The target, a bacterial hydrogenase maturation protease, had this sequence: MDQPRKVVILGIGNLLLKDEGIGVHLIQTLEKETLPPGLELVDGGTSTLNILPLIKGADKIIVVDAMQAGGEPGSIYRCRPSDLIPSKDTPMSLHHIDFIQALKMAKLLGDDLEPRTIIFGVEPQEIGWEIGLSPPVQGKMPFLQKLVIEEALKDDQ

The starting design, a minibinder of 73 residues, had this one: QIHIIDVDKGDFSPLSEEEREQIRPDLEYALDYRAEAKANGEDSENIALDLIIRRRDDGSIGVFTRFTEREDQ

Co-folded model of the target and the binder:
Amino acid sequence: MDQPRKVVILGIGNLLLKDEGIGVHLIQTLEKETLPPGLELVDGGTSTLNILPLIKGADKIIVVDAMQAGGEPGSIYRCRPSDLIPSKDTPMSLHHIDFIQALKMAKLLGDDLEPRTIIFGVEPQEIGWEIGLSPPVQGKMPFLQKLVIEEALKDDQ
Amino acid sequence: QIHIIDVDKGDFSPLSEEEREQIRPDLEYALDYRAEAKANGEDSENIALDLIIRRRDDGSIGVFTRFTEREDQ
Repeated sequence: MDQPRKVVILGIGNLLLKDEGIGVHLIQTLEKETLPPGLELVDGGTSTLNILPLIKGADKIIVVDAMQAGGEPGSIYRCRPSDLIPSKDTPMSLHHIDFIQALKMAKLLGDDLEPRTIIFGVEPQEIGWEIGLSPPVQGKMPFLQKLVIEEALKDDQ
Repeated sequence: QIHIIDVDKGDFSPLSEEEREQIRPDLEYALDYRAEAKANGEDSENIALDLIIRRRDDGSIGVFTRFTEREDQ
């Protein structure tokens, strides 16, 4: 009856749009490292509905994306999908609407993933046609990586 | 350095006991983070945590935890 815990680290974004690619950059960075067992890395790109088969049945999902929330560039936010309220004053994940729709679809199919999802957002400095991260966002990559891995290994109740 | 920021009121404001209960899991996360950082020998003064609070129409509270790391060491 014992099953390995399935923890998915999902990066969302577009590598071609500078800081919008932070989630995918994190995945690519982690793919080059030796990670604790039980962590699955998923490059979600810009289309989150195609990731449903990859996240189905996950015991925990950690999403990394760019988030415009009015802070200084490179600020890191932690929240739950339920904290993303559609409004003018809500911090905005650049792709959160598509991801929320994917969570709703998974629930309709019998897999309630929303309570098992944590979102890390990074405040962009620059979004535009260029590969690579702006200096303040790039400088926060090690801290972001630490926060994400610590969250992934945490034994939640 | 755990700060509570109320987006709807634009500044720090006192929370009722009911509101404190609603954010308790997020506050516990922040306190645990700082305690772990201190236990690992990290300078917790280099990292500020802001609990950014927004109230929904149904009376529930949404919380974003913001990490701010000082750059010059």

The site centered on a target strand running from Ser75 to Cys79, which paired with the binder's third strand. On one side lay the target's Asp83 and the loop around Pro91; on the other, a target helix carrying Lys140, Phe143 and Leu147. Nothing here was tested at the bench: the structures and all effects on binding were computed.

## Step 1: positions 1 and 64

We began with Q1G and F64L on the binder. Gln1 had no lasting contact, while Phe64 lay against the target's Met67, Cys79, Asp83, Leu84 and Pro91. Predicted binding went up, and this became the running best.

Leu64 kept Met67 and Cys79 and picked up the target's Tyr77. Gly1 made no steady contact, so a better fit of the smaller leucine seemed the likelier cause, though neither change was tried alone.

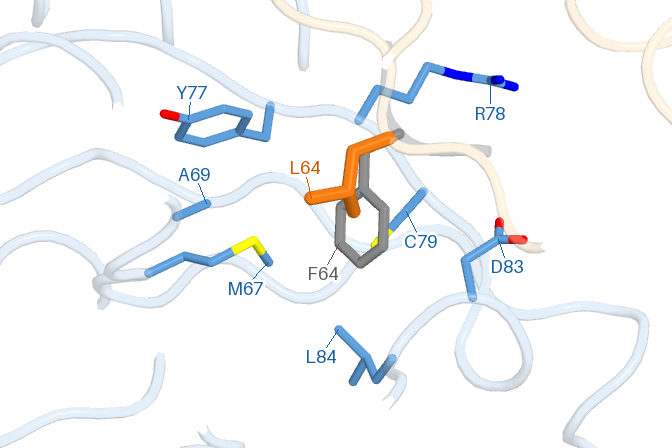
F64L beside target Met67, Tyr77 and Cys79, with the old side chain gray, the new one orange and target residues blue. Here and below, any dashes link polar atoms that lie close in one sampled model; only those that persist from model to model count as bonds in the text.

## Step 2: positions 47 and 54

Next came I47V and R54I. Ile47 touched the target's Phe143, and Arg54 hydrogen-bonded to the target's Thr90 and Ile85 backbone. The pair yielded a binder predicted to grip more firmly, and both changes were carried forward.

Val47 still reached Phe143, while Ile54 settled on the target's Pro91. Perhaps a compact hydrophobic side chain suited that proline better than a flexible, charged one.

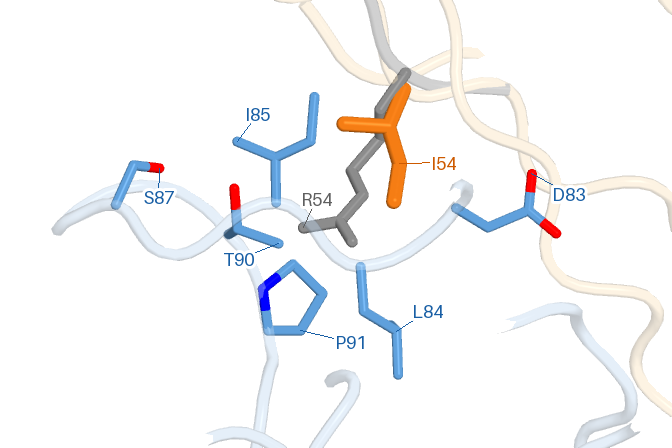
R54I near target Ile85, Thr90 and Pro91.

## Step 3: positions 64 and 66

L64Q and R66S altered two residues facing the target strand: Leu64 on Tyr77 and Cys79, and Arg66 on Ser75 and Tyr77. The predicted verdict was strongly unfavorable, and we kept neither.

Gln64 retained only Cys79, and Ser66 only Tyr77. A polar amide and a much shorter side chain probably covered this strand poorly.

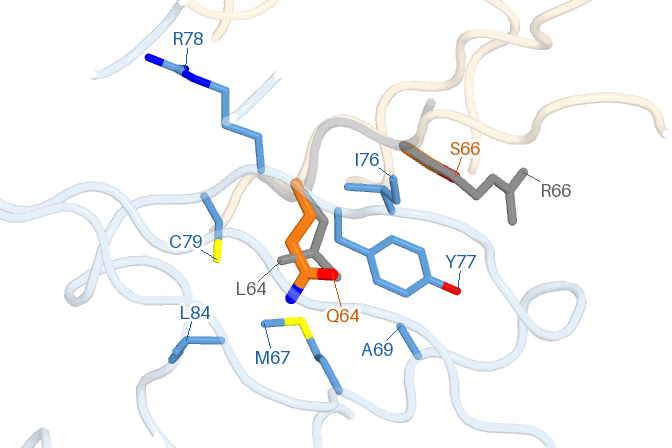
L64Q and R66S around target Tyr77 and Cys79.

## Step 4: positions 54, 62 and 69

Here we examined I54V, G62Y and E69K. On the target, Ile54 touched Pro91, Gly62 grazed Asp83, and Glu69 formed a salt bridge with Lys140 beside Phe143. Modelled binding was diminished, and the running best stood.

Tyr62 gained the target's Ser82 and Asp83, but Val54 lost Pro91, and Lys69 put a positive charge next to Lys140. Either could have outweighed the gain.

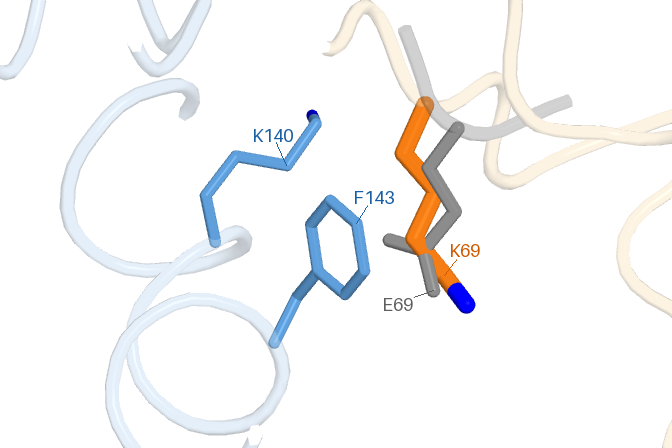
E69K beside target Lys140 and Phe143.

## Step 5: positions 29, 56 and 64

Y29D, R56Y and L64F followed. Tyr29 rested on the target's Arg78, Arg56 bonded to its Asp83 backbone, and Leu64 touched its Tyr77 and Cys79. With these changes, predicted affinity fell, so they were dropped.

Asp29 made salt bridges with the target's Arg78 and Arg80, and Tyr56 kept the backbone bond. Phe64 lost Tyr77, consistent with step 1 in suggesting that leucine fitted better.

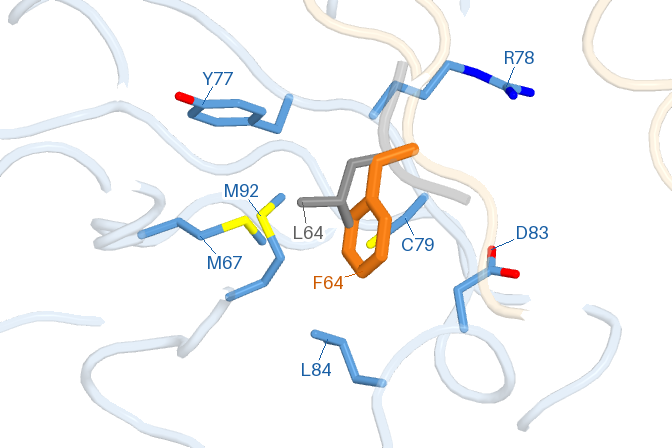
L64F among target Tyr77, Cys79, Leu84 and Met92.

## Step 6: positions 52, 54 and 63

We then tried I52N, I54V and V63S. Ile52 and Ile54 touched the target's Tyr77 and Pro91 respectively, and Val63 made a backbone hydrogen bond to its Asp83. The variant was expected to lose affinity and was set aside.

Ser63 preserved the bond, but Asn52 and Val54 hardly reached the target. Thinner hydrophobic packing was a plausible cause.

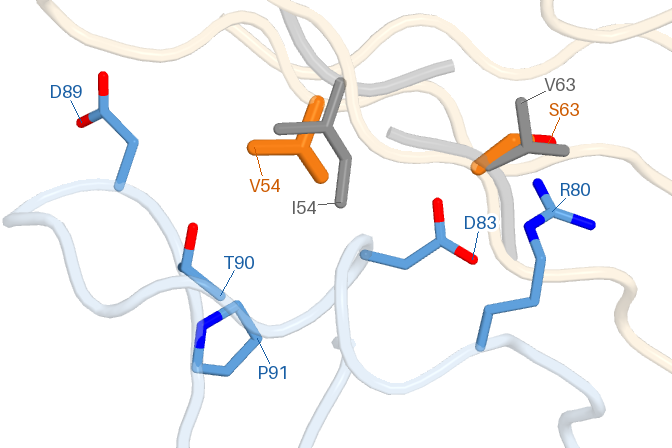
V63S and I54V near target Asp83, Thr90 and Pro91.

## Step 7: positions 52, 65 and 67

This step combined I52V, T65D and F67M. Ile52 touched the target's Tyr77, while Thr65 and Phe67 paired backbone to backbone with its Arg78 and Ile76. Phe67 also lay against target Ile76, Phe143 and Leu147. Computed binding went down sharply, and nothing was kept.

The strand pairing survived, but the binder shifted, losing salt bridges to the target's Lys140 and Lys146. Flexible methionine may have anchored it less well than a ring.

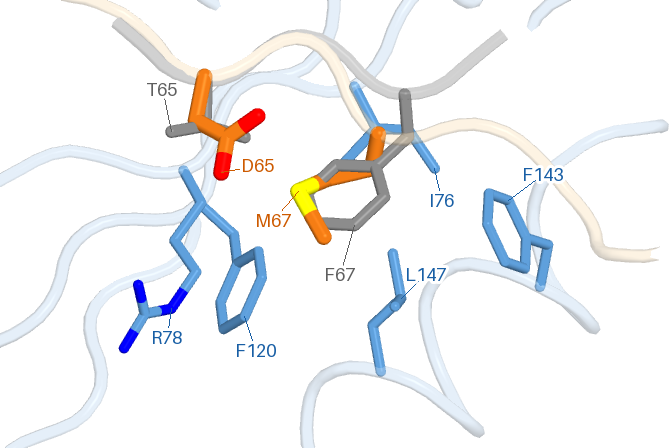
F67M and T65D by target Ile76, Arg78, Phe143 and Leu147.

## Step 8: positions 66 and 67

R66N and F67Y replaced the arginine lying on target Ser75 and Tyr77, and the phenylalanine on target Ile76, Phe143 and Leu147. They yielded a binder predicted to grip far less firmly, which we discarded.

Asn66 lost Ser75. Tyr67 kept the old contacts and added the target's Arg78, but its hydroxyl may have been unwelcome in such hydrophobic surroundings.

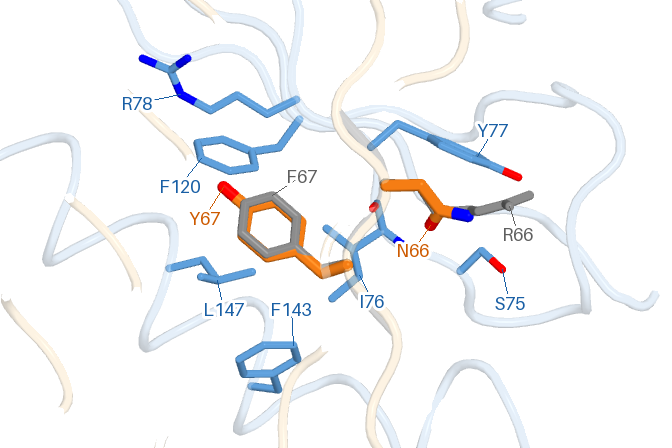
F67Y and R66N by target Ser75, Tyr77, Phe143 and Leu147.

## Step 9: positions 47 and 56

Now consider V47K and R56F. Val47 touched the target's Phe143, and Arg56 bonded to its Asp83 backbone. The modelled verdict was heavily unfavorable, leaving the running best unchanged.

Lys47 found a salt bridge with the target's Glu150, and Phe56, unable to donate a side-chain hydrogen bond, moved to the target's Ala69. The whole binder shifted, and its Tyr29 and Tyr33 lost their packing, probably costing more than the bridge returned.

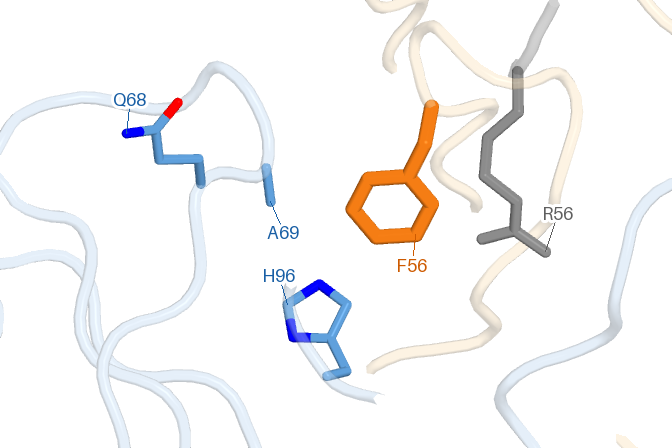
R56F near target Gln68, Ala69 and His96, with the old binder laid onto the new pose.

## Step 10: positions 33 and 69

Y33E and E69F were examined together. Tyr33 touched the target's Leu147, and Glu69 its Lys140 and Phe143. Predicted binding was essentially unaffected, and the pair was not adopted.

Phe69 spread over the target's Gly74, Ile76, Lys140 and Phe143, while Glu33 left Leu147 and sat near the like-charged target Glu150. A gain and a loss may have cancelled.

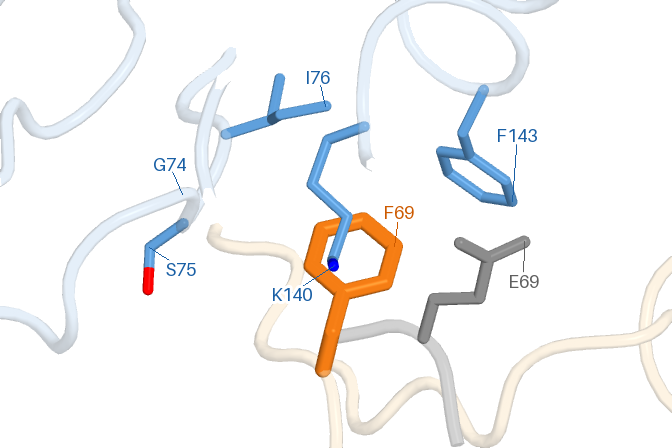
E69F against target Gly74, Ile76, Lys140 and Phe143.

## Step 11: positions 3, 33 and 65

Then came H3V, Y33W and T65I. His3 had no stable contact, Tyr33 touched the target's Leu147, and Thr65 paired with its Arg78 backbone. With these, predicted affinity rose, giving a new running best.

Trp33 covered the target's Phe143 and Leu147 and hydrogen-bonded to its Glu150. Val3 stayed clear, and Ile65 kept the pairing, a natural role for a strand-favoring residue. Binder Tyr29 gained hydrogen bonds, although binder Glu69 lost its salt bridge. Tryptophan's broad ring offered an attractive explanation, but it was never isolated.

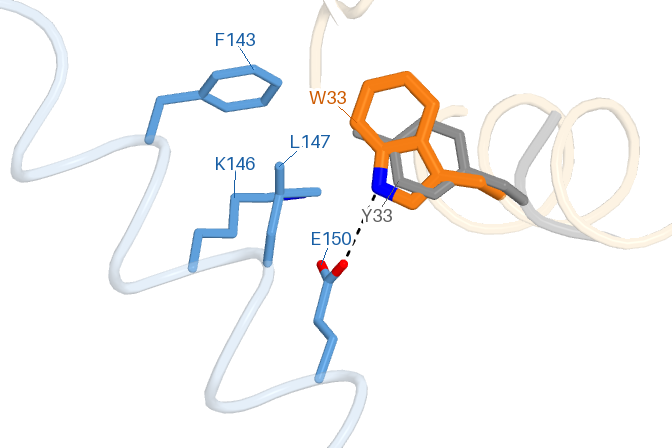
Y33W beside target Phe143, Leu147 and Glu150.

## Step 12: positions 52 and 66

We next made I52T and R66K. Ile52 now only brushed the target's Met92, while Arg66 still lay on its Ser75 and Tyr77. The variant was predicted to lose much affinity and was not retained.

Thr52 grazed the target's Pro91, and Lys66 kept both contacts, though binder Thr68 lost its hydrogen bond to Ser75. Such small differences did not explain so large a drop.

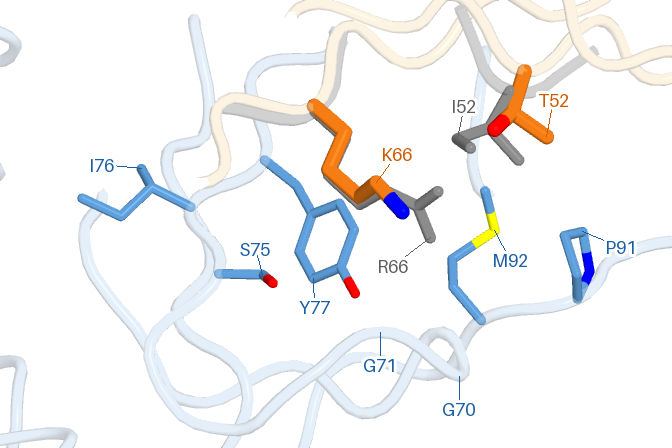
R66K and I52T near target Ser75, Tyr77, Pro91 and Met92.

## Step 13: positions 40, 68 and 69

This step brought N40R, T68I and E69P. Asn40 had no regular partner, Thr68 bonded to the target's Ser75, and Glu69 made a backbone hydrogen bond to its Lys140. Modelled binding went far down, and all three were dropped.

Arg40 gained a salt bridge with the target's Glu150, but both hydrogen bonds vanished. Isoleucine lacks a hydroxyl and proline constrains the backbone, so the strand's end probably fitted less well.

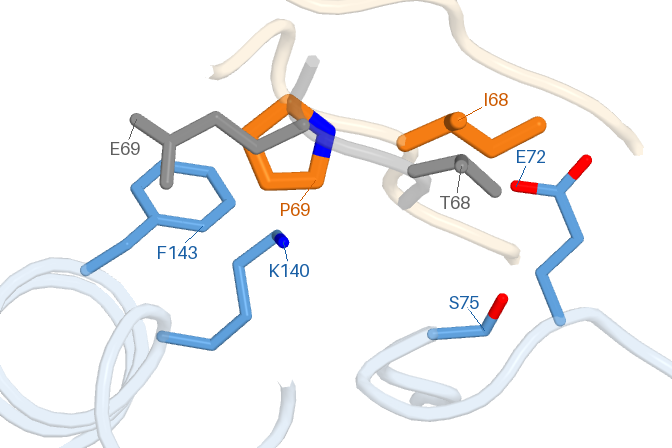
E69P and T68I near target Ser75, Lys140 and Phe143.

## Step 14: positions 29 and 48

Y29W came with A48T. Tyr29 hydrogen-bonded to the target's Arg78 and Glu151 and touched its Lys154; Ala48 had no steady contact. The resulting binder was predicted to grip about as firmly, and the running best stayed.

Trp29 kept only packing against Arg78, and Thr48 found no partner. An aromatic ring here may have mattered more than the hydrogen bonds.

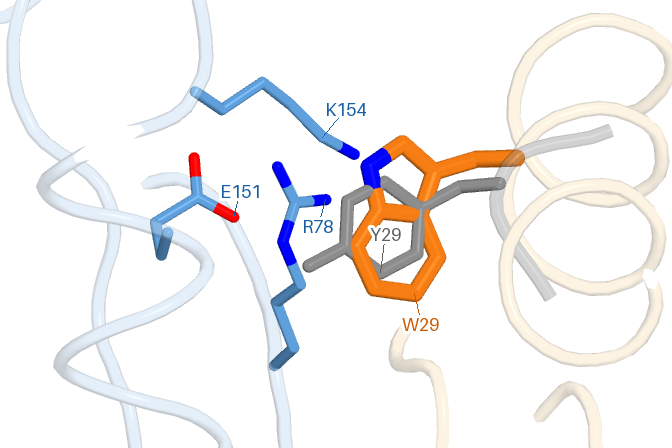
Y29W beside target Arg78, Glu151 and Lys154.

## Step 15: positions 29, 56 and 67

Y29D, R56F and F67I replaced the tyrosine on target Arg78, the arginine bonded to the target's Ser82 and Asp83 backbone, and the phenylalanine on target Ile76, Phe143 and Leu147. The computed verdict was very unfavorable, and we kept none.

Asp29 formed a salt bridge with the target's Arg80, but Phe56 lost both bonds and Ile67 stopped packing on Ile76. Several weakened contacts probably added up.

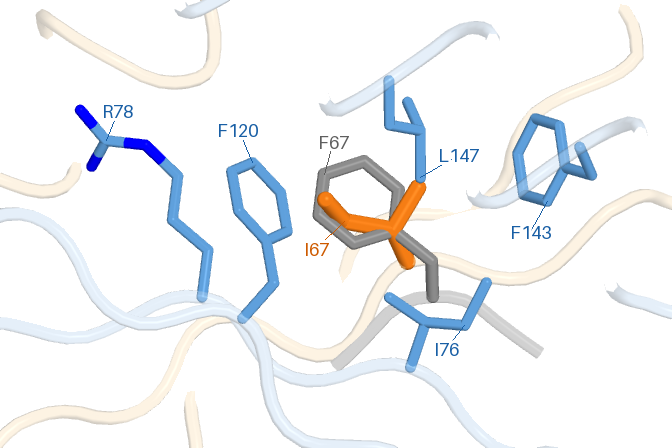
F67I among target Ile76, Phe143 and Leu147.

## Step 16: positions 26 and 66

Here D26N and R66W were examined. Asp26 made a salt bridge with the target's Arg80, and Arg66 touched its Ser75 and Tyr77. Predicted binding was greatly diminished, and the changes were discarded.

Neutral Asn26 lost its partner. Trp66 added the target's Gly71 and a hydrogen bond to Ser75, while binder Thr68 lost its own. The missing bridge or the missing arginine could have been responsible.

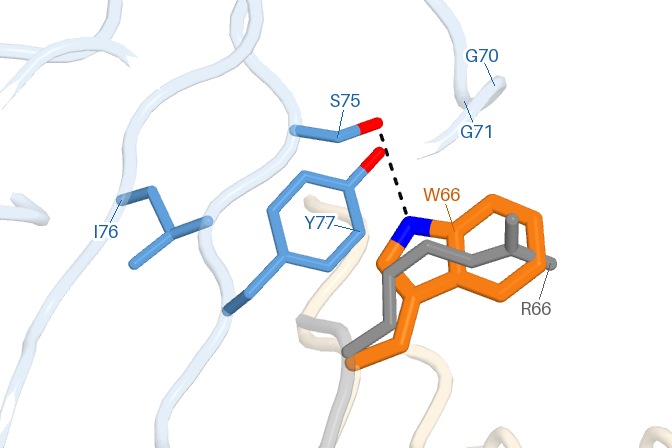
R66W beside target Gly71, Ser75 and Tyr77.

## What the predictions favored

The overall best came from step 11 and carried Q1G, H3V, Y33W, I47V, R54I, F64L and T65I. It was predicted to bind far better than the start, with a confidently modelled interface.

Its sequence was: GIVIIDVDKGDFSPLSEEEREQIRPDLEYALDWRAEAKANGEDSENVALDLIIIRRDDGSIGVLIRFTEREDQ

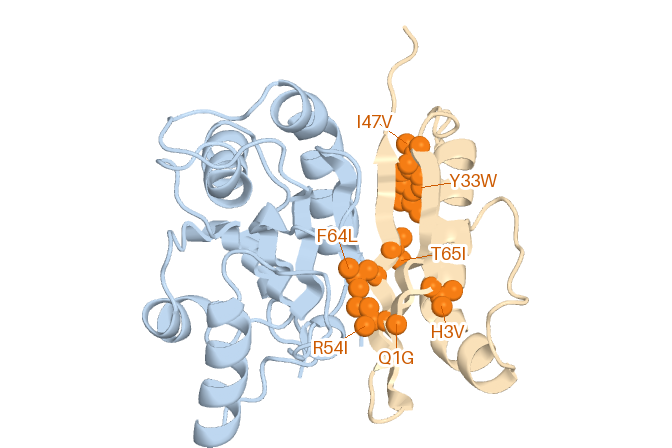
The final complex, with the target pale blue, the binder pale orange and side chains that differ from the start as orange spheres.

Because changes always came in groups, preferences at single positions remained inferences. The predictions favored a binder strand paired, through positions 65 and 67, with the target's Arg78 and Ile76. From that strand, Leu64 covered target Tyr77 and Cys79, Arg66 lay over target Ser75 and Tyr77, and Phe67 met target Ile76, Phe143 and Leu147. Every variant replacing Arg66 or Phe67, even conservatively, fared far worse in the models.

Around this core, the predictions favored binder Trp33 and Val47 against the target helix, an aromatic at 29 over target Arg78, and isoleucines at 52 and 54. They also favored keeping the binder's polar links: Asp26 to target Arg80, Arg56 to the target's Ser82 and Asp83 backbone, and Thr68 to target Ser75. They argued for avoiding polar residues at binder positions 52 and 64, lysine or proline at 69, and new salt bridges bought at the cost of existing packing or hydrogen bonds.